The target was an acylphosphatase from Microbacterium hominis.

Target sequence: MMRVHLVARGGVQGVGYRFTMEAVAARVGATGWVRNRPDGSVEAEVEGSDAAVADVVDWARRGPRGGWVDDVQVEQIAPEGSGVFEIRRDG

Starting nanobody, numbered sequentially rather than by an antibody scheme: QVQLQESGGGLVQAGGSLRLSCAASERISRNYQIGWFRQAPGREREFLAQIILKIDLTYYAESVKDRTTISRDNAKNTVYLEMNNLNADDTGIYFCAAKNILDKSSENYFPYWGQGTQVTVSS

Structure prediction before any mutation:
């Protein structure tokens, strides 16, 4: 069981980034949350098997077709045992 | 079957640095996780660092994270460990290990191990 914190920067807001991440997470069985930040970035925490987390992060670096991704900072953090993947209110 | 070979060990002065290589005999797919461990005489094997190749995600043991770097060169099929500011407690045999993250049977351990390379830190 692995959990990561990530921050994606680029043209990542207003292009379906959060909703597509939620769909990818559901497909691979990952949990956690994603939200927009005031500085234009997208922030997330992703938890699951090593393979599931790797798949979501790999997608996060590519992003949806309508945007572009300049950088994704990723840090491993302690698992929380979350049960769902949710889109959180902007913060 | 992945075969691993460490190199770059030997005698190092206290305060110095080491750079170890972990070469694989066959191409390592992105689905591999590579770890570095060490074992001092009379002590249990100690985790140092790891990297998940698919996403270049690194993780370090707390005791060494301020002076240790794990990296890779995909063209040479090689993962590296660098450690600075060495002291006598860093003396031991250093091992690299690999697991396929898609293989659920190895979720909690590394099935493939190198032979190890000796690092000796002198004062």
């Amino acid at each position: 069981m692995m959990r990561v914190h990530l921050v994606a920067r680029g043209g990542v807001q207003g292009v379906g980034y959060r909703f597509t991440m939620e769909a990818v997470a559901a497909r691979v069985g990952a949990t956690g949350w994603v939200r927009n930040r005031p500085d234009g970035s997208v922030e997330a925490e992703v938890e699951g098997s090593d393979a599931a987390v790797a798949d979501v992060v790999d997608w996060a670096r590519r992003g949806p077709r309508g945007g572009w991704v300049d950088d994704v900072q990723v840090e491993q953090i302690a698992p929380e045992g979350s049960g769902v993947f949710e889109i959180r209110r902007d913060g | 079957q992945v075969q691993l070979q460490e190199s770059g060990g030997g005698l190092v002065q206290a305060g110095g640095s080491l750079r170890l290589s972990c070469a694989a005999s066959e191409r390592i797919s992105r689905n591999y996780q590579i770890g570095w461990f060490r074992q001092a005489p009379g002590r249990e094997r100690e985790f140092l660092a790891q990297i998940i190749l698919k996403i270049d995600l690194t993780y370090y043991a707390e005791s060494v994270k301020d002076r240790t770097t794990i990296s890779r060169d995909n063209a040479k099929n090689t993962v590296y460990l660098e450690m600075n500011n060495l002291n006598a407690d860093d003396t031991g045999i250093y091992f690299c290990a690999a697991k396929n993250i898609l293989d659920k049977s190895s979720e909690n351990y590394f099935p493939y191990w190198g032979q190890g390379t000796q690092v000796t830190v002198s004062s």

All structures described here were predicted, and every effect of an edit was computed from them rather than measured.

The first variant combined R to I at position 30, in CDR1, with I to L at position 55, in CDR2. It was predicted to bind worse than the starting design, which remained the reference. In that design, binder R30 formed a salt bridge with target D58. Binder I55 lay against A54, V57 and D58 on the same target helix and made a backbone hydrogen bond to target R61. The variant could not be placed on the target reliably, so its contacts were unknown. One edit removed a charge and the other moved the branch point of a hydrophobic side chain, but their effects could not be separated.

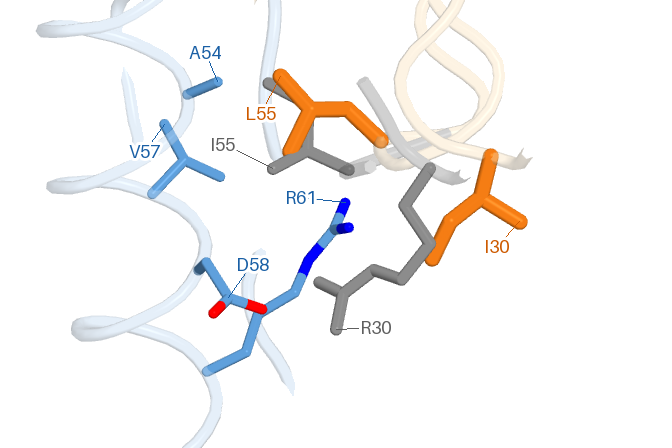
The binder edits I55L and R30I near target A54, V57, D58 and R61, with old side chains in gray, new ones in orange and target residues in blue. Dashes in these pictures mark polar contacts in a single prediction; the text follows the consensus of the predictions, so the two can differ.

Predicted affinity decreased when I to M at position 55 was paired with Y to S at position 59, both in CDR2, and the pair was dropped. Binder I55 had rested on the target helix, while Y59 had lain against Q76 on a target strand. The model gave no dependable arrangement for the new complex. Methionine is more flexible than isoleucine, and serine offers far less surface than tyrosine, so either edit could have loosened the fit.

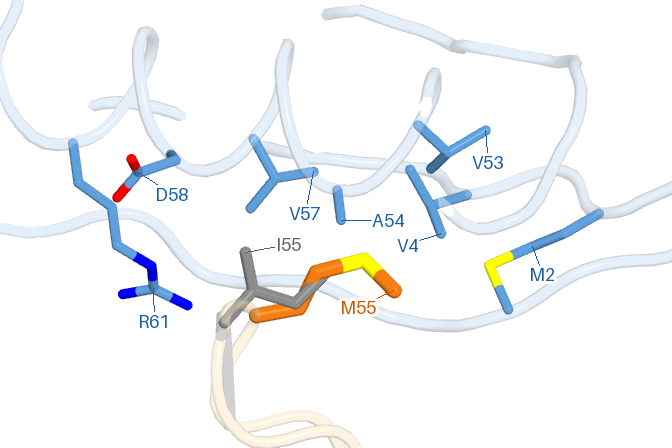
The binder edit I55M, with target M2, V4, V53, A54, V57, D58 and R61.

A single CDR2 edit, K to H at position 54, gave a poorer predicted binder and was not kept. Binder K54 had formed a salt bridge with target D55 and leaned against target D58. With histidine, the position of the nanobody became uncertain. Histidine is shorter than lysine and mostly uncharged at neutral pH, which suggested that this acidic stretch of helix was better served by a long, positive side chain.

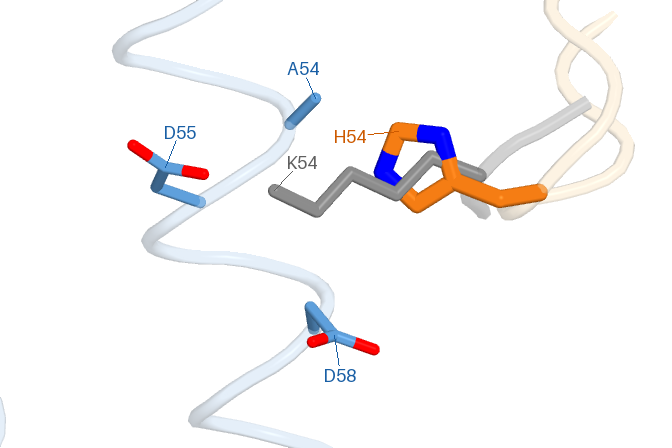
The binder edit K54H, with target A54, D55 and D58.

With Q to K at position 33, in CDR1, predicted affinity increased greatly, and the variant became the reference. Binder Q33 had only grazed target D50, whereas K33 formed a salt bridge with it. The surrounding contacts shifted too. Binder I52 and E107 came to rest against target D50, and E107 made a hydrogen bond to its backbone, while binder K99 lost its own salt bridge to that aspartate. The gain therefore probably reflected a better-placed positive charge and a closer fit around the aspartate.

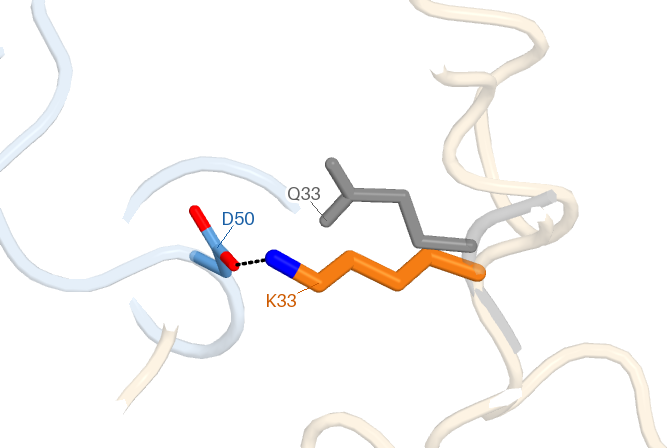
The binder edit Q33K, with target D50.

Changing N to D at position 108, in CDR3, left predicted affinity about the same, and the reference stood. Neither residue made a lasting contact with the target. An added negative charge might have been costly facing the acidic helix, but it appeared to be tolerated away from the contact surface.

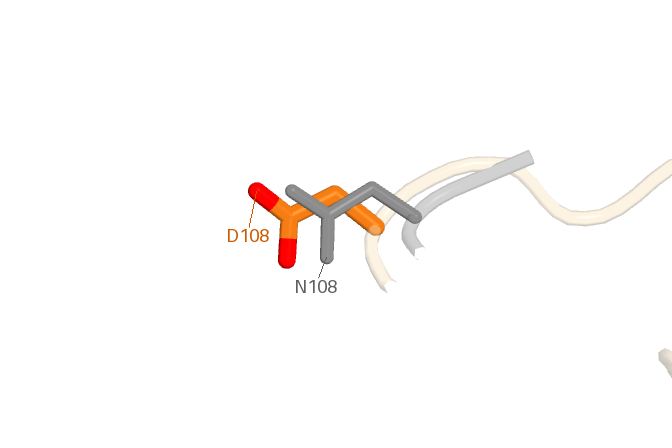
The binder edit N108D, with no target residue near enough to be drawn.

The variant with R to D at position 30 performed much like the reference in silico and was not adopted. The salt bridge from binder R30 to target D58 disappeared, and D30 found no stable partner. Since even a charge reversal had so little effect, the bridge seemed to contribute little, as is common for ion pairs exposed to water. This also cast suspicion on the leucine at position 55 in the first variant, although that variant had a different background and did not isolate the edit.

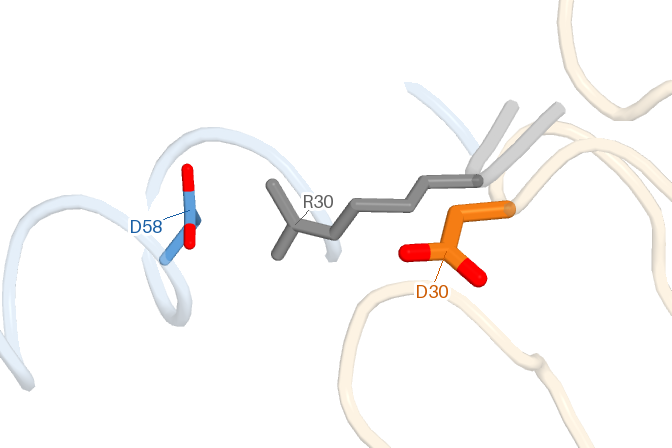
The binder edit R30D, with target D58.

The edit T to H at position 58, in CDR2, made no appreciable difference to predicted binding and was set aside. Binder T58 had only brushed target Q76, and H58 had no persistent contact with the target. Losing so marginal a contact apparently cost little.

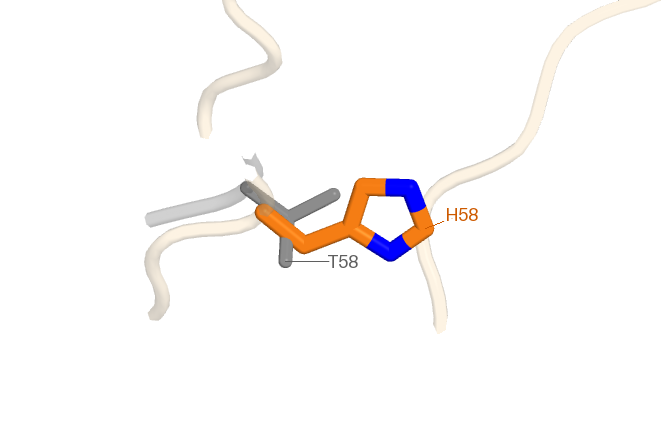
The binder edit T58H, with no target residue within drawing range.

Predicted affinity also held level after L to W at position 102, in CDR3, so the reference was unchanged. Binder L102 had just reached target A51, and the larger tryptophan settled against it. Meanwhile, binder E107 gave up its contacts with target D50, including the backbone hydrogen bond, and lay against target M1 instead. The gains and losses may have cancelled, or these contacts may have mattered little.

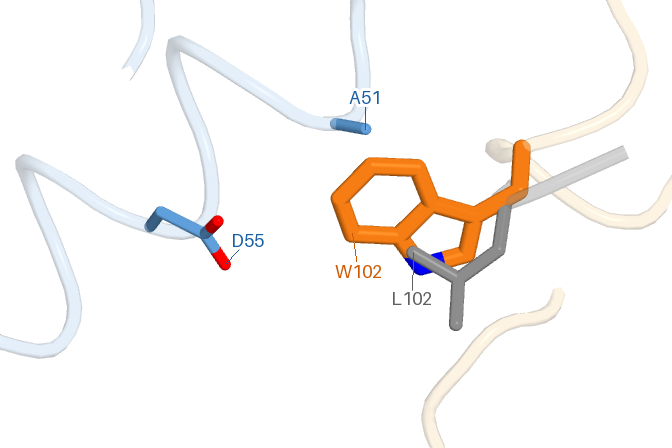
The binder edit L102W, with target A51 and D55.

The next variant carried L to F at position 57, in CDR2, and I to K at position 101, in CDR3. It was predicted to bind far worse and was discarded. In the reference, binder L57 sat against target M2 and V4. The phenylalanine kept those contacts and extended to target V74, E75 and Q76. Binder I101 had covered target D50 and A51, whereas K101 formed a salt bridge with target D55. Elsewhere, binder Q50 gained a hydrogen bond to target D50, binder Y59 met target M2, and binder Y60 made a backbone hydrogen bond to target Q76.

These added contacts did not explain the decline. The larger ring may have displaced CDR2, or the lysine may have sacrificed useful hydrophobic packing, but neither edit was isolated. A more extensive set of contacts was evidently no guarantee of a better prediction.

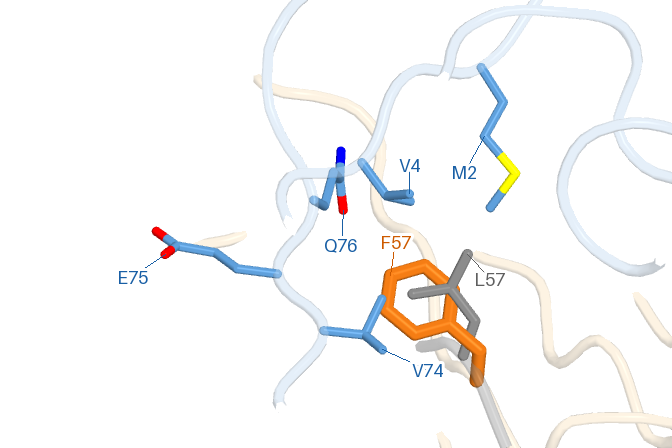
The binder edit L57F, with target M2, V4, V74, E75 and Q76.

After I to P at position 52, in CDR2, the nanobody underperformed badly in silico, and isoleucine was retained. Binder I52 had been in contact with both M2 and D50 of the target. No trustworthy binding geometry emerged for the variant. Proline has less reach, restricts the backbone and lacks an amide hydrogen, so it may have both removed packing and distorted the loop that carried binder K54, I55 and L57.

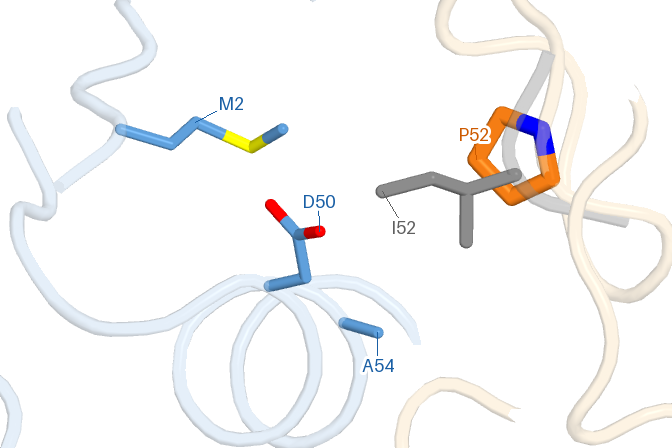
The binder edit I52P, with the variant overlaid on the earlier design's pose, beside target M2, D50 and A54.

Together, I to L at position 28, in CDR1, and Y to H at position 109, in CDR3, produced a better predicted binder, which became the new reference. Neither position touched the target consistently before or after the edits, so the contacts offered no explanation. An indirect effect on loop shape was possible, but the gain could not be assigned to either edit alone.

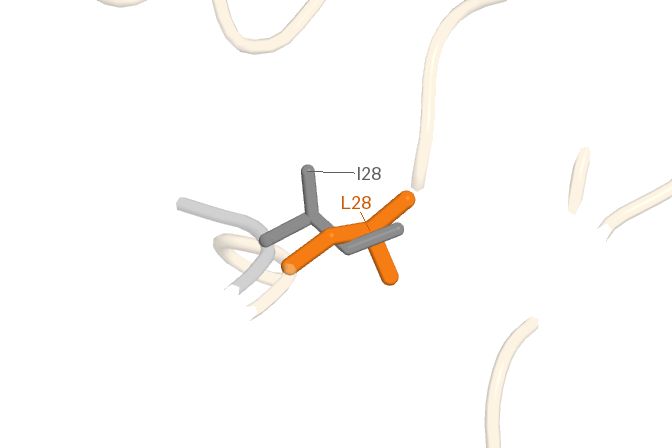
The binder edit I28L, with no target residue close enough to appear.

A variant with R to V at position 30 was predicted to bind about as well as the reference and was not carried forward. Binder V30 lost the salt bridge to target D58 and made no regular contact in its place. With both an acidic and a small hydrophobic replacement tolerated, the arginine looked dispensable.

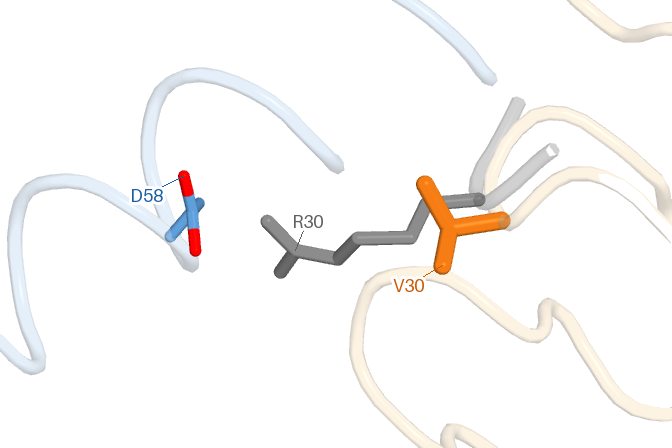
The binder edit R30V, with target D58.

The variant bearing I to M at position 52 outperformed the reference in silico and replaced it. Binder M52 touched the same target residues as the isoleucine had, M2 and D50. Around it, binder K99 regained its salt bridge to target D50 and binder Q50 made a hydrogen bond to target Q76, while binder K54 no longer leaned on target D58. The longer, unbranched methionine may have filled the space in a way that let nearby polar groups find partners. Taken with the proline result, this suggested that the position favored hydrophobic reach and flexibility.

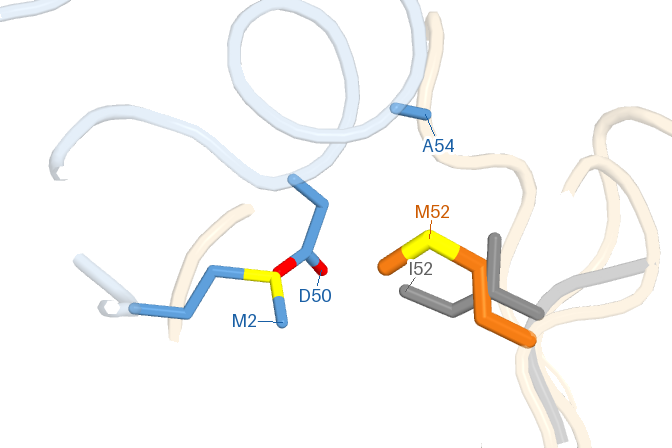
The binder edit I52M, with target M2, D50 and A54.

Predicted affinity decreased sharply with N in place of L at position 57, and the edit was rejected. In the reference, binder L57 lay against target V74, whereas N57 only skimmed target M2, V74 and Q76. The hydrogen bond from binder Q50 to target Q76 was lost, although binder K54 returned to target D58. Asparagine is close to leucine in size but polar, so the likely cause was a poor match between its amide and a largely hydrophobic patch.

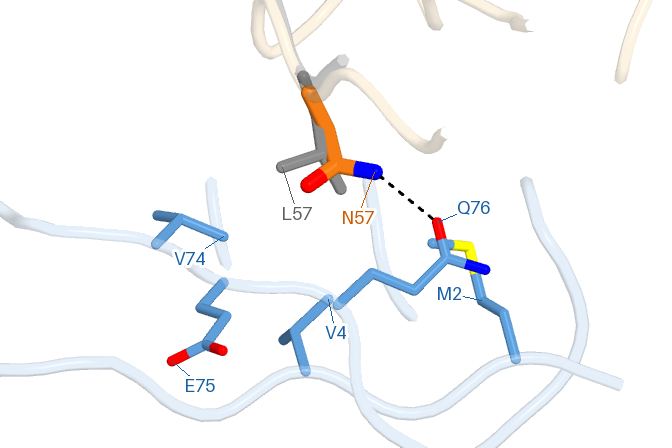
The binder edit L57N, with target M2, V4, V74, E75 and Q76.

Two CDR3 edits, I to T at position 101 and L to V at position 102, gave a variant that was predicted to bind worse and was not kept. Binder T101 still met target D50 but lost the contact that isoleucine had made with target A51. Binder V102, like the leucine, only grazed A51, and binder K54 again leaned on target D58. Reduced hydrophobic cover at position 101 was a plausible cause, consistent with the earlier lysine variant, but in both cases a second edit was present.

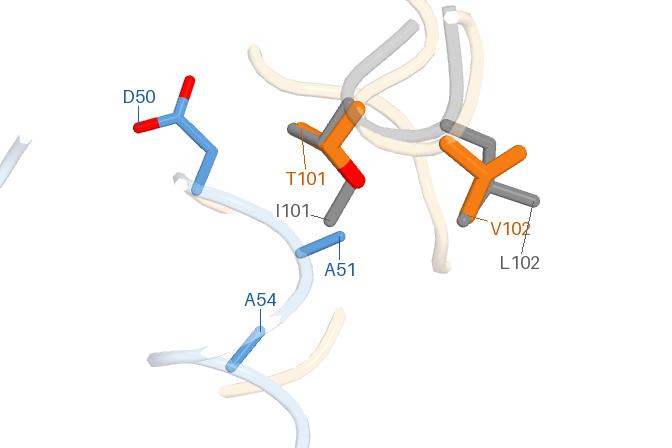
The binder edits I101T and L102V, with target D50, A51 and A54.

On its own, L to I at position 102 left predicted binding essentially unchanged, and the reference kept its leucine. Both side chains made only glancing contact with target A51. Like the tryptophan variant, this pointed to a tolerant position at the rim of the interface.

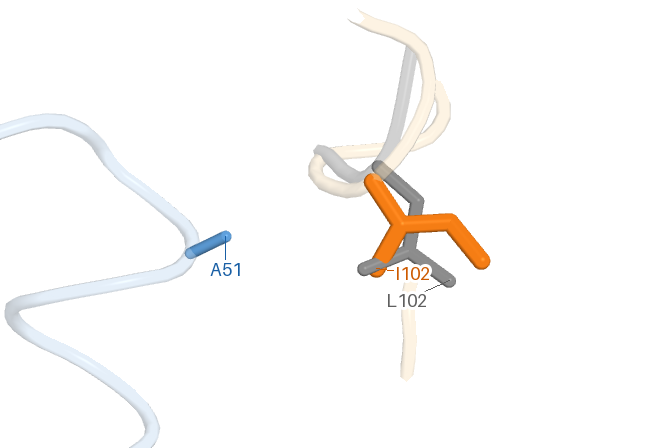
The binder edit L102I, with target A51.

With Y to G at position 59, the nanobody underperformed the reference in silico, so the tyrosine stayed. Binder Y59 had lain against target Q76, which glycine could scarcely reach, and renewed contact between binder K54 and target D58 did not make up the difference. The ring probably supplied useful surface against the strand, although glycine may also have loosened the backbone. The decline agreed with that of the earlier variant containing serine here.

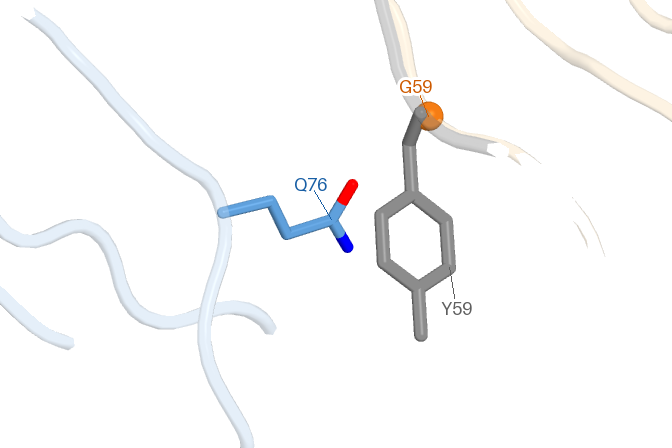
The binder edit Y59G, with target Q76.

The best design overall carried four edits: I to L at position 28, Q to K at position 33, I to M at position 52 and Y to H at position 109. It was predicted to bind far better than the starting nanobody, and its interface was modelled with confidence.

Final sequence: QVQLQESGGGLVQAGGSLRLSCAASERLSRNYKIGWFRQAPGREREFLAQIMLKIDLTYYAESVKDRTTISRDNAKNTVYLEMNNLNADDTGIYFCAAKNILDKSSENHFPYWGQGTQVTVSS

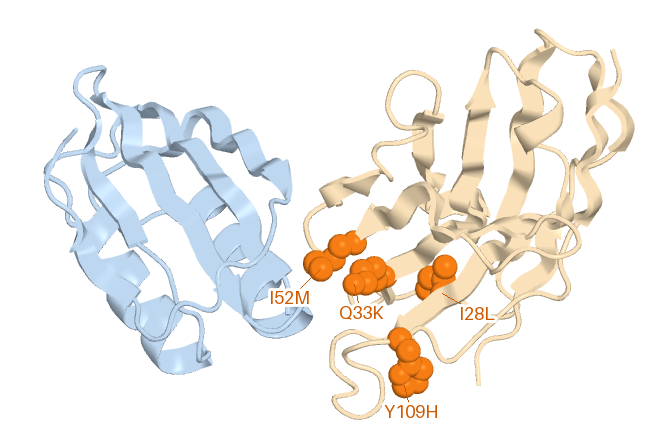
The whole final complex, with the target in pale blue, the binder in pale orange and the side chains that differ from the start as orange spheres.

The predictions favored a binder that met the target's acidic helix with well-placed positive charges. Lysine at binder position 33, paired with target D50, brought the largest gain. Binder K99 shared that aspartate, and binder K54 paired with target D55. Binder E107 hydrogen-bonded to the backbone of target D50, although it also brought a like charge close by. The salt bridge from binder R30 to target D58 appeared optional, and binder positions 58, 102 and 108 tolerated the single edits tried.

Beside these charges, the predictions favored hydrophobic and aromatic side chains on the binder: methionine at 52 against target M2 and D50, leucine at 57 against target V74, and tyrosine at 59 against target Q76. Isoleucine at 55, against target A54 and V57, and at 101, against target D50 and A51, also seemed worth keeping, though both were changed only in paired edits. Binder L28 and H109 helped as a pair without any evident contact. The choices to avoid, by these predictions, were proline at 52, histidine at 54, polar asparagine at 57 and loss of the side chain at 59.